Shaping a nanobody against a bacterial PIN family toxin

A patch of oily side chains bordered by charges of both signs poses a mixed chemical problem: a binder has to cover the nonpolar surface while finding partners for the polar groups around it. Here that largely helical surface belongs to a putative PIN family toxin from a bacterial toxin-antitoxin system, and the binder is a nanobody. All structures and outcomes come from computation, not laboratory measurement.

Target sequence: MQVFNAFYIVLDSNVIIASFASRGLCYDVFELCLSEHQIVISKALLREIARGLRKKIKLPKSLVKRIQDFLTSESEIAMAAKVPSDSCRDPGDLEILGIALVSRADVIVSGDEDLLALKEFRSIPVLSPREFWHFIQRRVRRSKGCQK

Starting nanobody: QVQLVESGGGLVQAGGSLRLSCAASGFDFSKGIMAWFRRAPGKEREFVAAIGLKRGSTYYADSVKGRFTISRDHAKNTVSLQMNSLRPEDTAVYYCAAMNRTTPFFDLEELYAYWGQGTRVTVSA

The predicted pose of the binder on its target:
């Protein structure tokens, strides 16, 4: 079985929340990361995800707790590093950058325009879910094409 | 051509213990979820326990939490279920199941692509 090395990935809360709204691209990205890579989150990000699942998706409290426990078990938990407050305008985006920095993440995946406008943070690329999907598919295709 | 083969079922007195094993072949043991489900006579099949193969995380139905322990052996491509403090209501056919994906919905039997034929556990009063 031949796979490339697992990436350390920081997913913006909205990517994870959207994964429970429909079976679209965010769901595919989330499942790929759960299966093939290493998700890194913080407790603060986990609380934001839980709030979004309750408030936006309107999942029952017991299911939200189950998802929280699952994410805790399947993710690396990090304490976000402090980043300069002018690195991004939104405090929630600063949490994402701080997680990425402390964990030395390979990529940040977000649909947020303010984060995407950075293109990268401290040499960590910031990709949309679609950009990440193409990025990871190209690496797999290139590897399998050579090995056939 | 994935095959899951359960073993270790049998007859045991209440309060006793059994260890079930599930040997997997043709399945990528580095990722996904393997689980145990059970079907008691006249009842629907229900979730018992699951293990994520990448990180080794474990999940249990409330009815078995604290009594059952699921574990994996990468060298043997085997998942085991240690069942302690058995009760008559644990009497069932136990099925091993597997899927290639990691999901918080590990208790939904319809997500599992591969199933064993089952092993019978009988717990006498």
């Amino acid at each position: 079985m031949q796979v490339f090395n697992a990436f350390y990935i920081v997913l913006d809360s909205n990517v994870i929340i959207a994964s429970f709204a429909s079976r679209g691209l965010c769901y595919d990205v989330f499942e790929l990361c759960l299966s093939e890579h290493q998700i890194v989150i913080s407790k603060a990000l986990l609380r934001e995800i839980a709030r979004g699942l309750r408030k936006k998706i309107k999942l029952p409290k017991s299911l939200v707790k189950r998802i929280q426990d699952f994410l805790t078990s399947e993710s690396e938990i990090a304490m976000a590093a402090k980043v300069p407050s002018d690195s991004c305008r939104d405090p929630g985006d600063l949490e994402i950058l701080g997680i990425a920095l402390v964990s030395r993440a390979d990529v940040i995946v977000s649909g947020d325009e303010d984060l995407l406008a950075l293109k990268e943070f401290r040499s960590i690329p910031v990709l949309s879910p679609r950009e990440f999907w193409h990025f990871i598919q190209r690496r797999v295709r290139r590897s399998k094409g050579c090995q056939k | 051509q994935v095959q899951l083969v359960e073993s270790g079922g049998g007859l045991v007195q209440a309060g006793g213990s059994l260890r079930l094993s599930c040997a997997a072949s043709g399945f990528d043991f580095s990722k996904g979820i393997m689980a145990w489900f059970r079907r008691a006579p006249g009842k629907e099949r229900e979730f018992v326990a699951a293990i994520g193969l990448k990180r080794g995380s474990t999940y249990y139905a409330d009815s078995v939490k604290g009594r059952f322990t699921i574990s994996r052996d990468h060298a043997k491509n085997t998942v085991s279920l240690q069942m302690n403090s058995l009760r008559p209501e644990d009497t069932a056919v136990y099925y091993c199941a597997a899927m290639n994906r990691t999901t918080p919905f590990f208790d939904l039997e319809e997500l599992y692509a591969y199933w064993g034929q089952g092993t019978r556990v009988t717990v006498s009063a």

Residues are numbered sequentially along each chain, not by an antibody scheme. At the start, the nanobody's CDR3 loop lies over target F20, L34, I67 and F70, CDR2 gathers around target E74, and CDR1 reaches target E36. Every substitution is in the nanobody. Each round is compared with the working design, the best so far, and is kept only if it comes out ahead.

What happens with Y59T in CDR2 and R101Q in CDR3? The pair is predicted to weaken binding. Y59 rests against target F70 and S73 and hydrogen bonds to E74, whereas the shorter threonine makes no lasting contact. Glutamine gives up R101's salt bridge to target E31 and hydrogen bond to Y27. Either loss could be responsible.

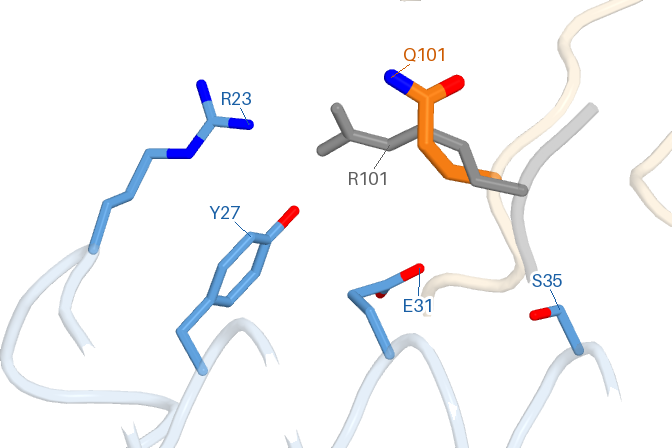
R101Q is shown with the old side chain gray, the new one orange, and target R23, Y27, E31 and S35 blue. Each close-up shows one of several predicted models, with close polar atoms joined by dashes; only those that persist from model to model count as bonds in the text.

How do the CDR3 neighbors F105L and F106Q fare? They come out far behind in the prediction. The original rings cover target F20 (from 105) and R66 and F70 (from 106), while the variant cannot be placed reliably on the target. Losing nonpolar surface may matter, but there are no new contacts to confirm it.

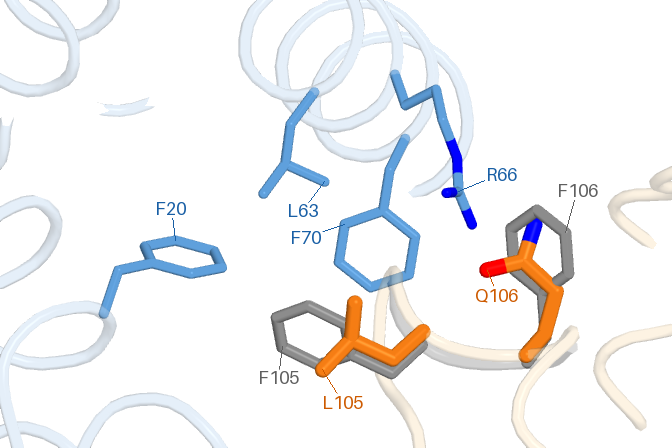
F105L and F106Q with target F20, L63, R66 and F70.

What about G52P in CDR2 with F106Y in CDR3? This is predicted to strengthen binding, and both enter the working design. Proline leans on target E74, where glycine has no stable contact, and may also stiffen the loop. Tyrosine preserves the ring's packing against target R66 and F70. The credit cannot be divided between them.

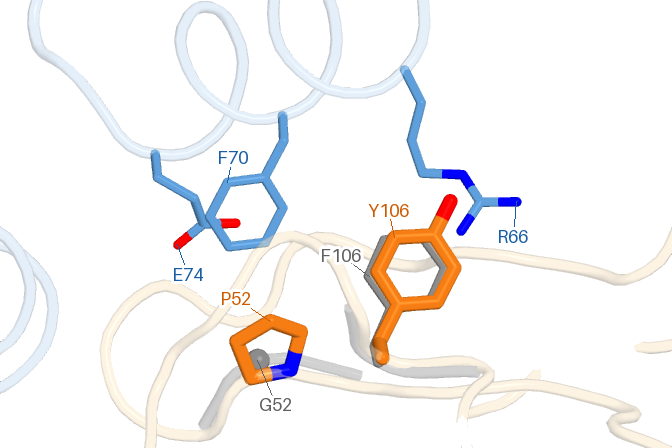
F106Y and G52P with target R66, F70 and E74.

Do T102W and Y106I, both in CDR3, help or hurt? Predicted binding weakens sharply. T102 sits against target L34, and Y106 against target R66 and F70, but the variant has no dependable modelled position. Tryptophan may be too bulky, or isoleucine a poor replacement for a flat ring.

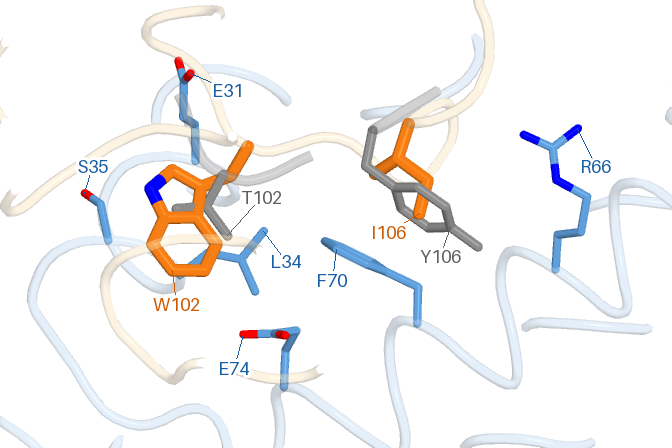
T102W and Y106I with target E31, L34, S35, R66, F70 and E74.

Where do S30N in CDR1 and P52R in CDR2 leave the design? It falls behind in the prediction. Position 30 has no steady partner either way. Arginine gains a salt bridge to target E74 and hydrogen bonds to the backbone of L34 and S35, but nanobody K54 and R55 lose their bonds to the target backbone at H37 and S73, respectively. New contacts can apparently cost more than they bring.

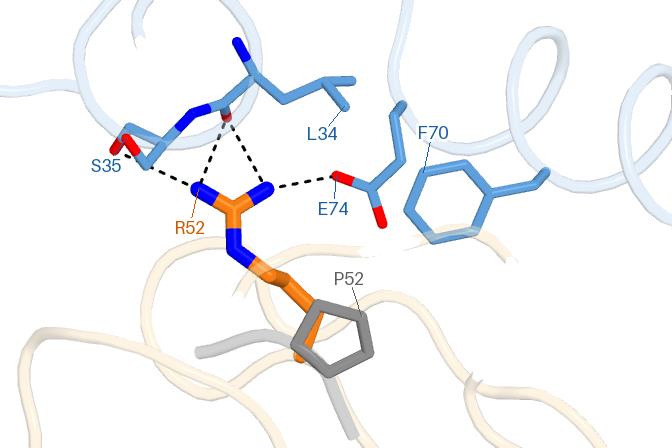
P52R with target L34, S35, F70 and E74.

What follows from T103H and F105L in CDR3? Binding is predicted to be much weaker. Threonine only grazes target F70, and histidine only grazes Y27 and F70. Leucine gives up the packing on target F20 and merely brushes L63 and R66. That uncovered surface may explain the loss, though either substitution could cause it.

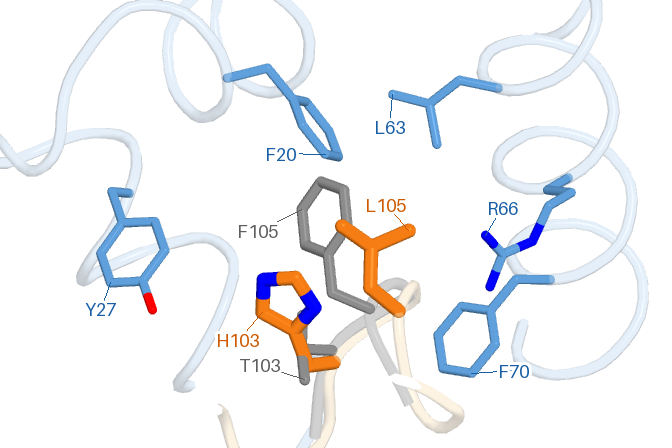
T103H and F105L with target F20, Y27, L63, R66 and F70.

How does CDR3 take R101K with L111E? The pair comes out ahead in the prediction and is carried forward. Lysine, like arginine, lies against target E31 and near the like-charged R23. Glutamate at 111 forms a salt bridge with target R23, where leucine has no regular contact. This charge pairing is a plausible source of the gain, although it is not tested alone.

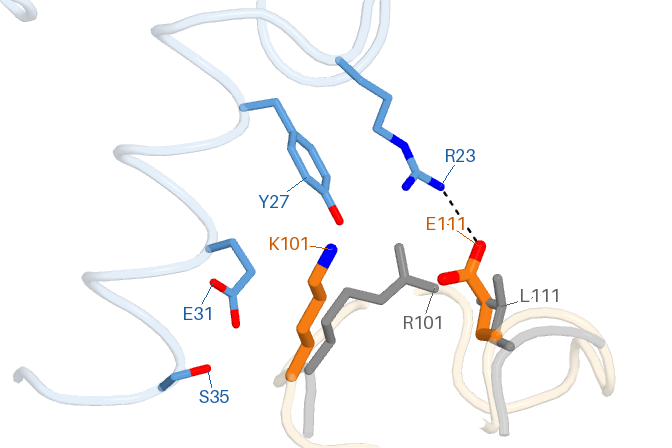
R101K and L111E with target R23, Y27, E31 and S35.

What is the effect of K31S in CDR1 with T102F in CDR3? They are predicted to weaken binding greatly. Serine loses the lysine's salt bridge to target E36. Phenylalanine still meets target L34 and S35, but lacks threonine's hydroxyl, and hydrogen bonding to S35 disappears. Both polar losses may contribute.

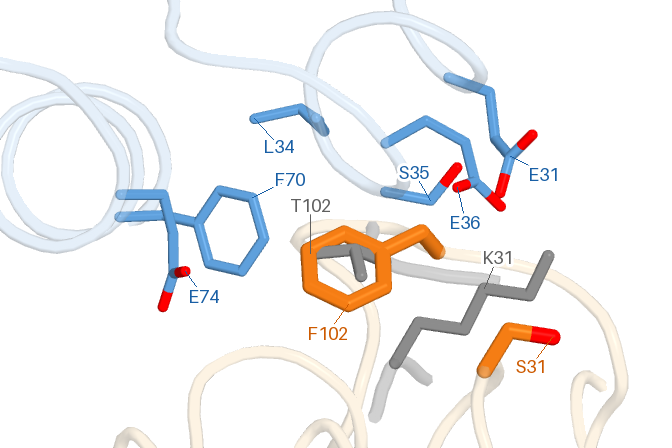
T102F and K31S with target E31, L34, S35, E36, F70 and E74.

How do P52I and R55K in CDR2 compare with the working design? They come out about level in the prediction and are not kept. Isoleucine only skims target F70 and E74, with less packing than proline. Lysine retains arginine's hydrogen bond to target Q38 and shifts the backbone bond from S73 to E74, suggesting that either long, positive side chain can serve.

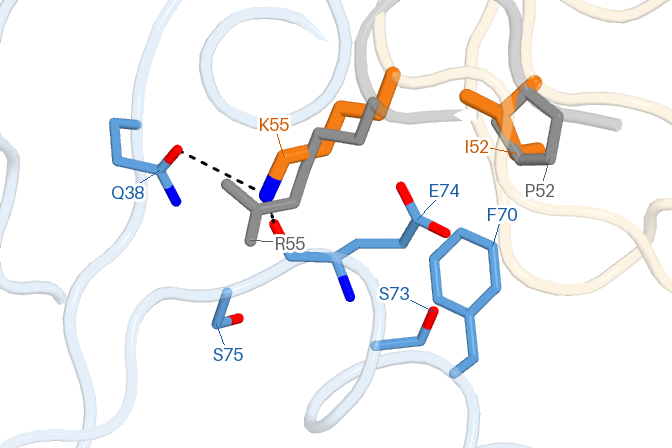
R55K and P52I with target Q38, F70, S73, E74 and S75.

What comes of K54R in CDR2 and K101Y in CDR3? Predicted binding is essentially unchanged, so the working design stands. Arginine bonds to the target backbone at E36 instead of L34 and H37. Tyrosine keeps the packing on target E31 and removes a positive charge near R23. Position 101 thus seems not to require a charge.

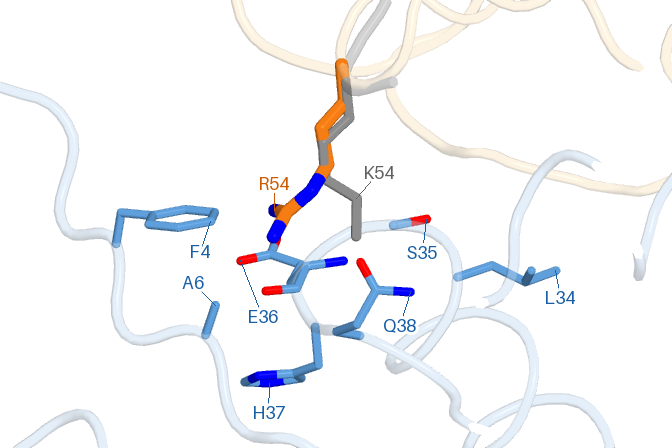
K54R with target F4, A6, L34, S35, E36, H37 and Q38.

Which way do P52L and S57T in CDR2 move the design? It comes out behind in the prediction. Leucine reaches target F70 as well as E74. Threonine keeps serine's hydrogen bond to target E74 but not to the S73 backbone, and nanobody Y59 loses its bond to target E74. The added bulk may disturb this polar cluster.

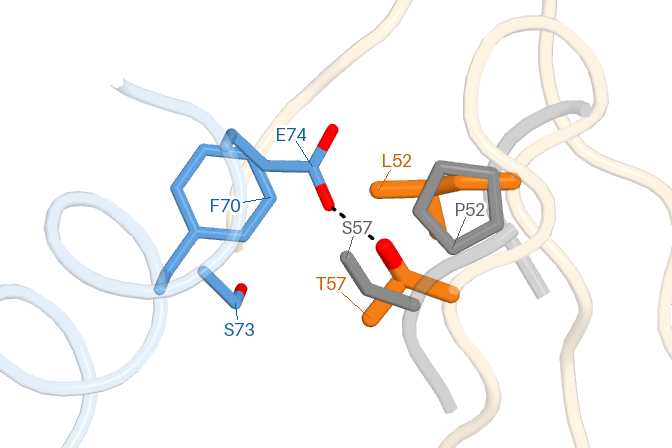
S57T and P52L with target F70, S73 and E74.

What if P52Y in CDR2 accompanies T102L in CDR3? A large drop in predicted binding follows. Tyrosine adds packing on target F70, but nanobody Y59 loses its hold on target F70 and E74. Leucine stays against target L34 while giving up threonine's contacts with S35. Crowding at 52 and the missing hydroxyl at 102 are both possible causes.

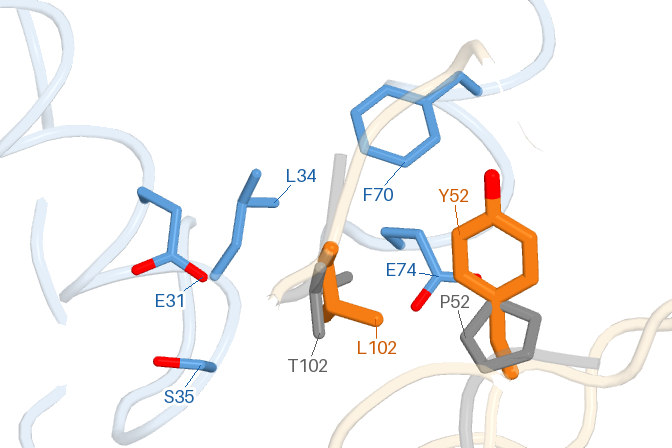
T102L and P52Y with target E31, L34, S35, F70 and E74.

How does a round with P52K in CDR2 and K101E in CDR3 turn out? It lands far behind in the prediction. The old residues touch target E74 and E31, respectively, and the variant yields no trustworthy arrangement. Glutamate at 101 might be repelled by target E31, but no contacts are available to show this.

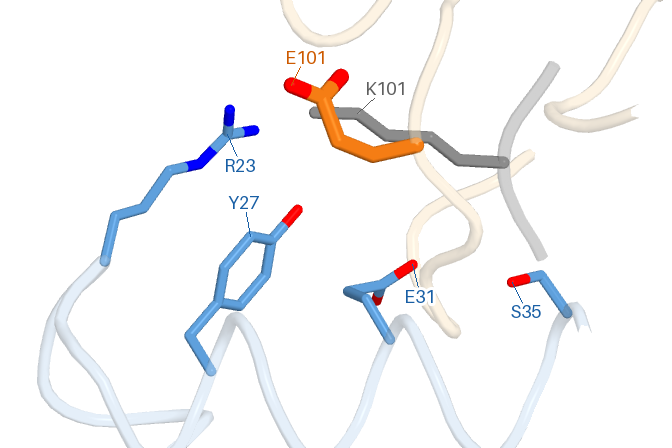
K101E with target R23, Y27, E31 and S35.

What do K54T in CDR2 and P104T in CDR3 do? Together they are predicted to weaken binding severely. T54 scarcely reaches target L34 and S35, losing lysine's bonds to the L34 and H37 backbone. T104 touches target F20 and F70 as proline does, so any cost there may come from a looser loop or a hydroxyl in oily surroundings.

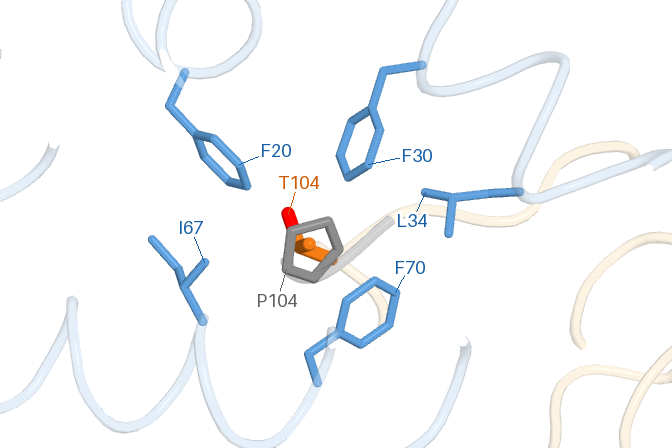
P104T with target F20, F30, L34, I67 and F70.

What results from F105L and D107L in CDR3? They are predicted to strengthen binding, and the working design takes both. L105 now nestles against target L63 as well as F20, while L107 trades aspartate's salt bridge with target R66 for packing against it. Nanobody P104 also gains target F30 and I67. Broader nonpolar coverage is a likely reason. Since F105L also appears in earlier losing pairs, those losses evidently do not rule out leucine here.

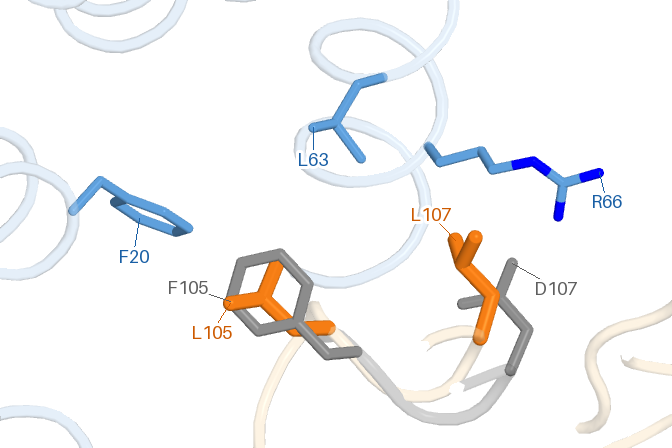
F105L and D107L with target F20, L63 and R66.

How do T102F and P104M in CDR3 perform? The prediction puts them far behind. Phenylalanine lies on target F70 and E74 instead of L34 and S35, keeping only a backbone hydrogen bond to S35. Methionine holds target F20 and F70 but loses F30 and I67. The larger side chains seem to fit less snugly.

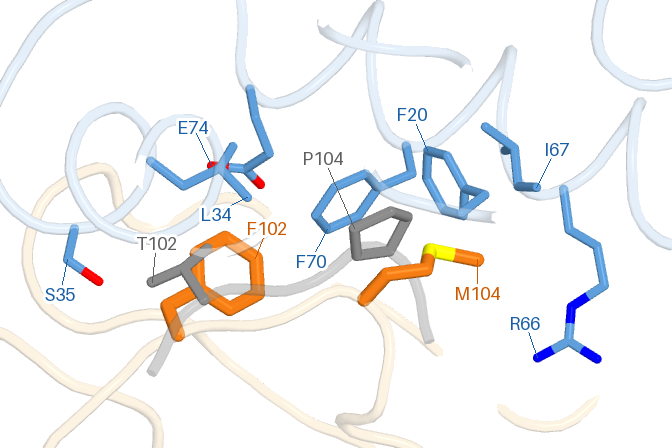
T102F and P104M with target F20, L34, S35, R66, I67, F70 and E74.

What happens when Y59H in CDR2 joins L105V in CDR3? Modelled binding becomes much weaker. Histidine stays on target F70 but lacks tyrosine's hydrogen bond to E74. Valine loses target L63 and hardly meets F20. Both replacements may simply be too short.

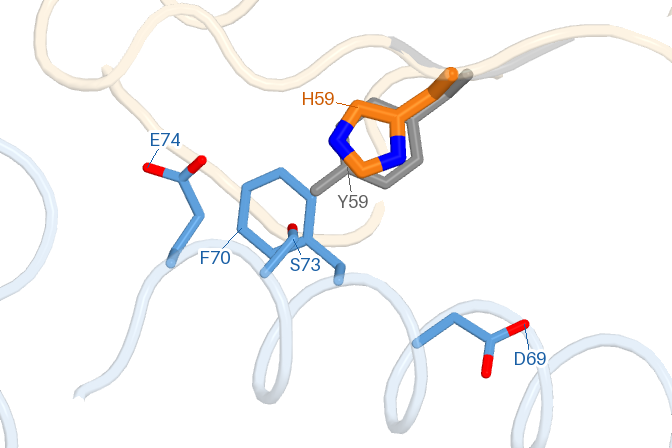
Y59H with target D69, F70, S73 and E74.

Where do T102P and P104V in CDR3 come out? They trail far behind in the prediction. Proline at 102 keeps the packing on target L34 and S35, but has neither a hydroxyl nor a backbone NH, and the hydrogen bonds to target E31 and S35 vanish. Valine loses target F30, and nanobody L105 slips off target F20. Moving a proline may also reshape the loop.

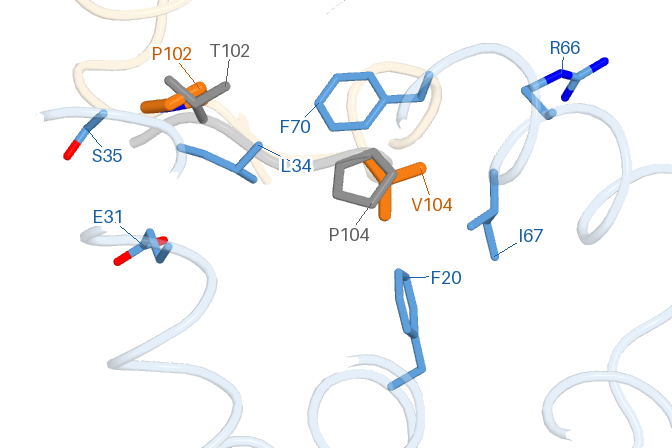
P104V and T102P with target F20, E31, L34, S35, R66, I67 and F70.

The best design overall carries G52P, R101K, F105L, F106Y, D107L and L111E. It comes out far ahead of the starting nanobody in the prediction, and its interface is modelled with confidence.

Final nanobody: QVQLVESGGGLVQAGGSLRLSCAASGFDFSKGIMAWFRRAPGKEREFVAAIPLKRGSTYYADSVKGRFTISRDHAKNTVSLQMNSLRPEDTAVYYCAAMNKTTPLYLLEEEYAYWGQGTRVTVSA

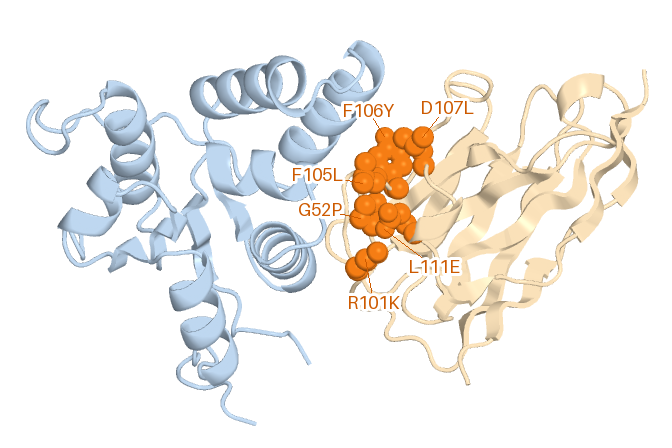
The whole final complex has the target pale blue, the nanobody pale orange, and side chains that differ from the start as orange spheres.

Because the substitutions come in pairs, lessons about single positions remain inferences. At the center, the predictions favor a closely fitting, nonpolar CDR3: proline at 104 over target F20, F30, I67 and F70, an aromatic ring at 106 on target F70, and leucines together at 105 and 107 against target F20, L63 and R66. Position 102 appears to need threonine, which combines small size with hydrogen bonding to target E31 and S35; every round replacing it falls far behind.

Around the rim, the predictions favor matched polar partners. Nanobody K31 pairs with target E36, E111 with target R23, and framework D62 with target R66. In CDR2, S57 and Y59 hydrogen bond to target E74, proline suits 52, and long, positive side chains at 54 and 55 reach the target's backbone and Q38. The changes to avoid, on these predictions, are replacing T102 or P104, removing the ring at 106, shortening 54 or 59, placing an acid at 101, and adding bulk at 52 that displaces its neighbors' hydrogen bonds.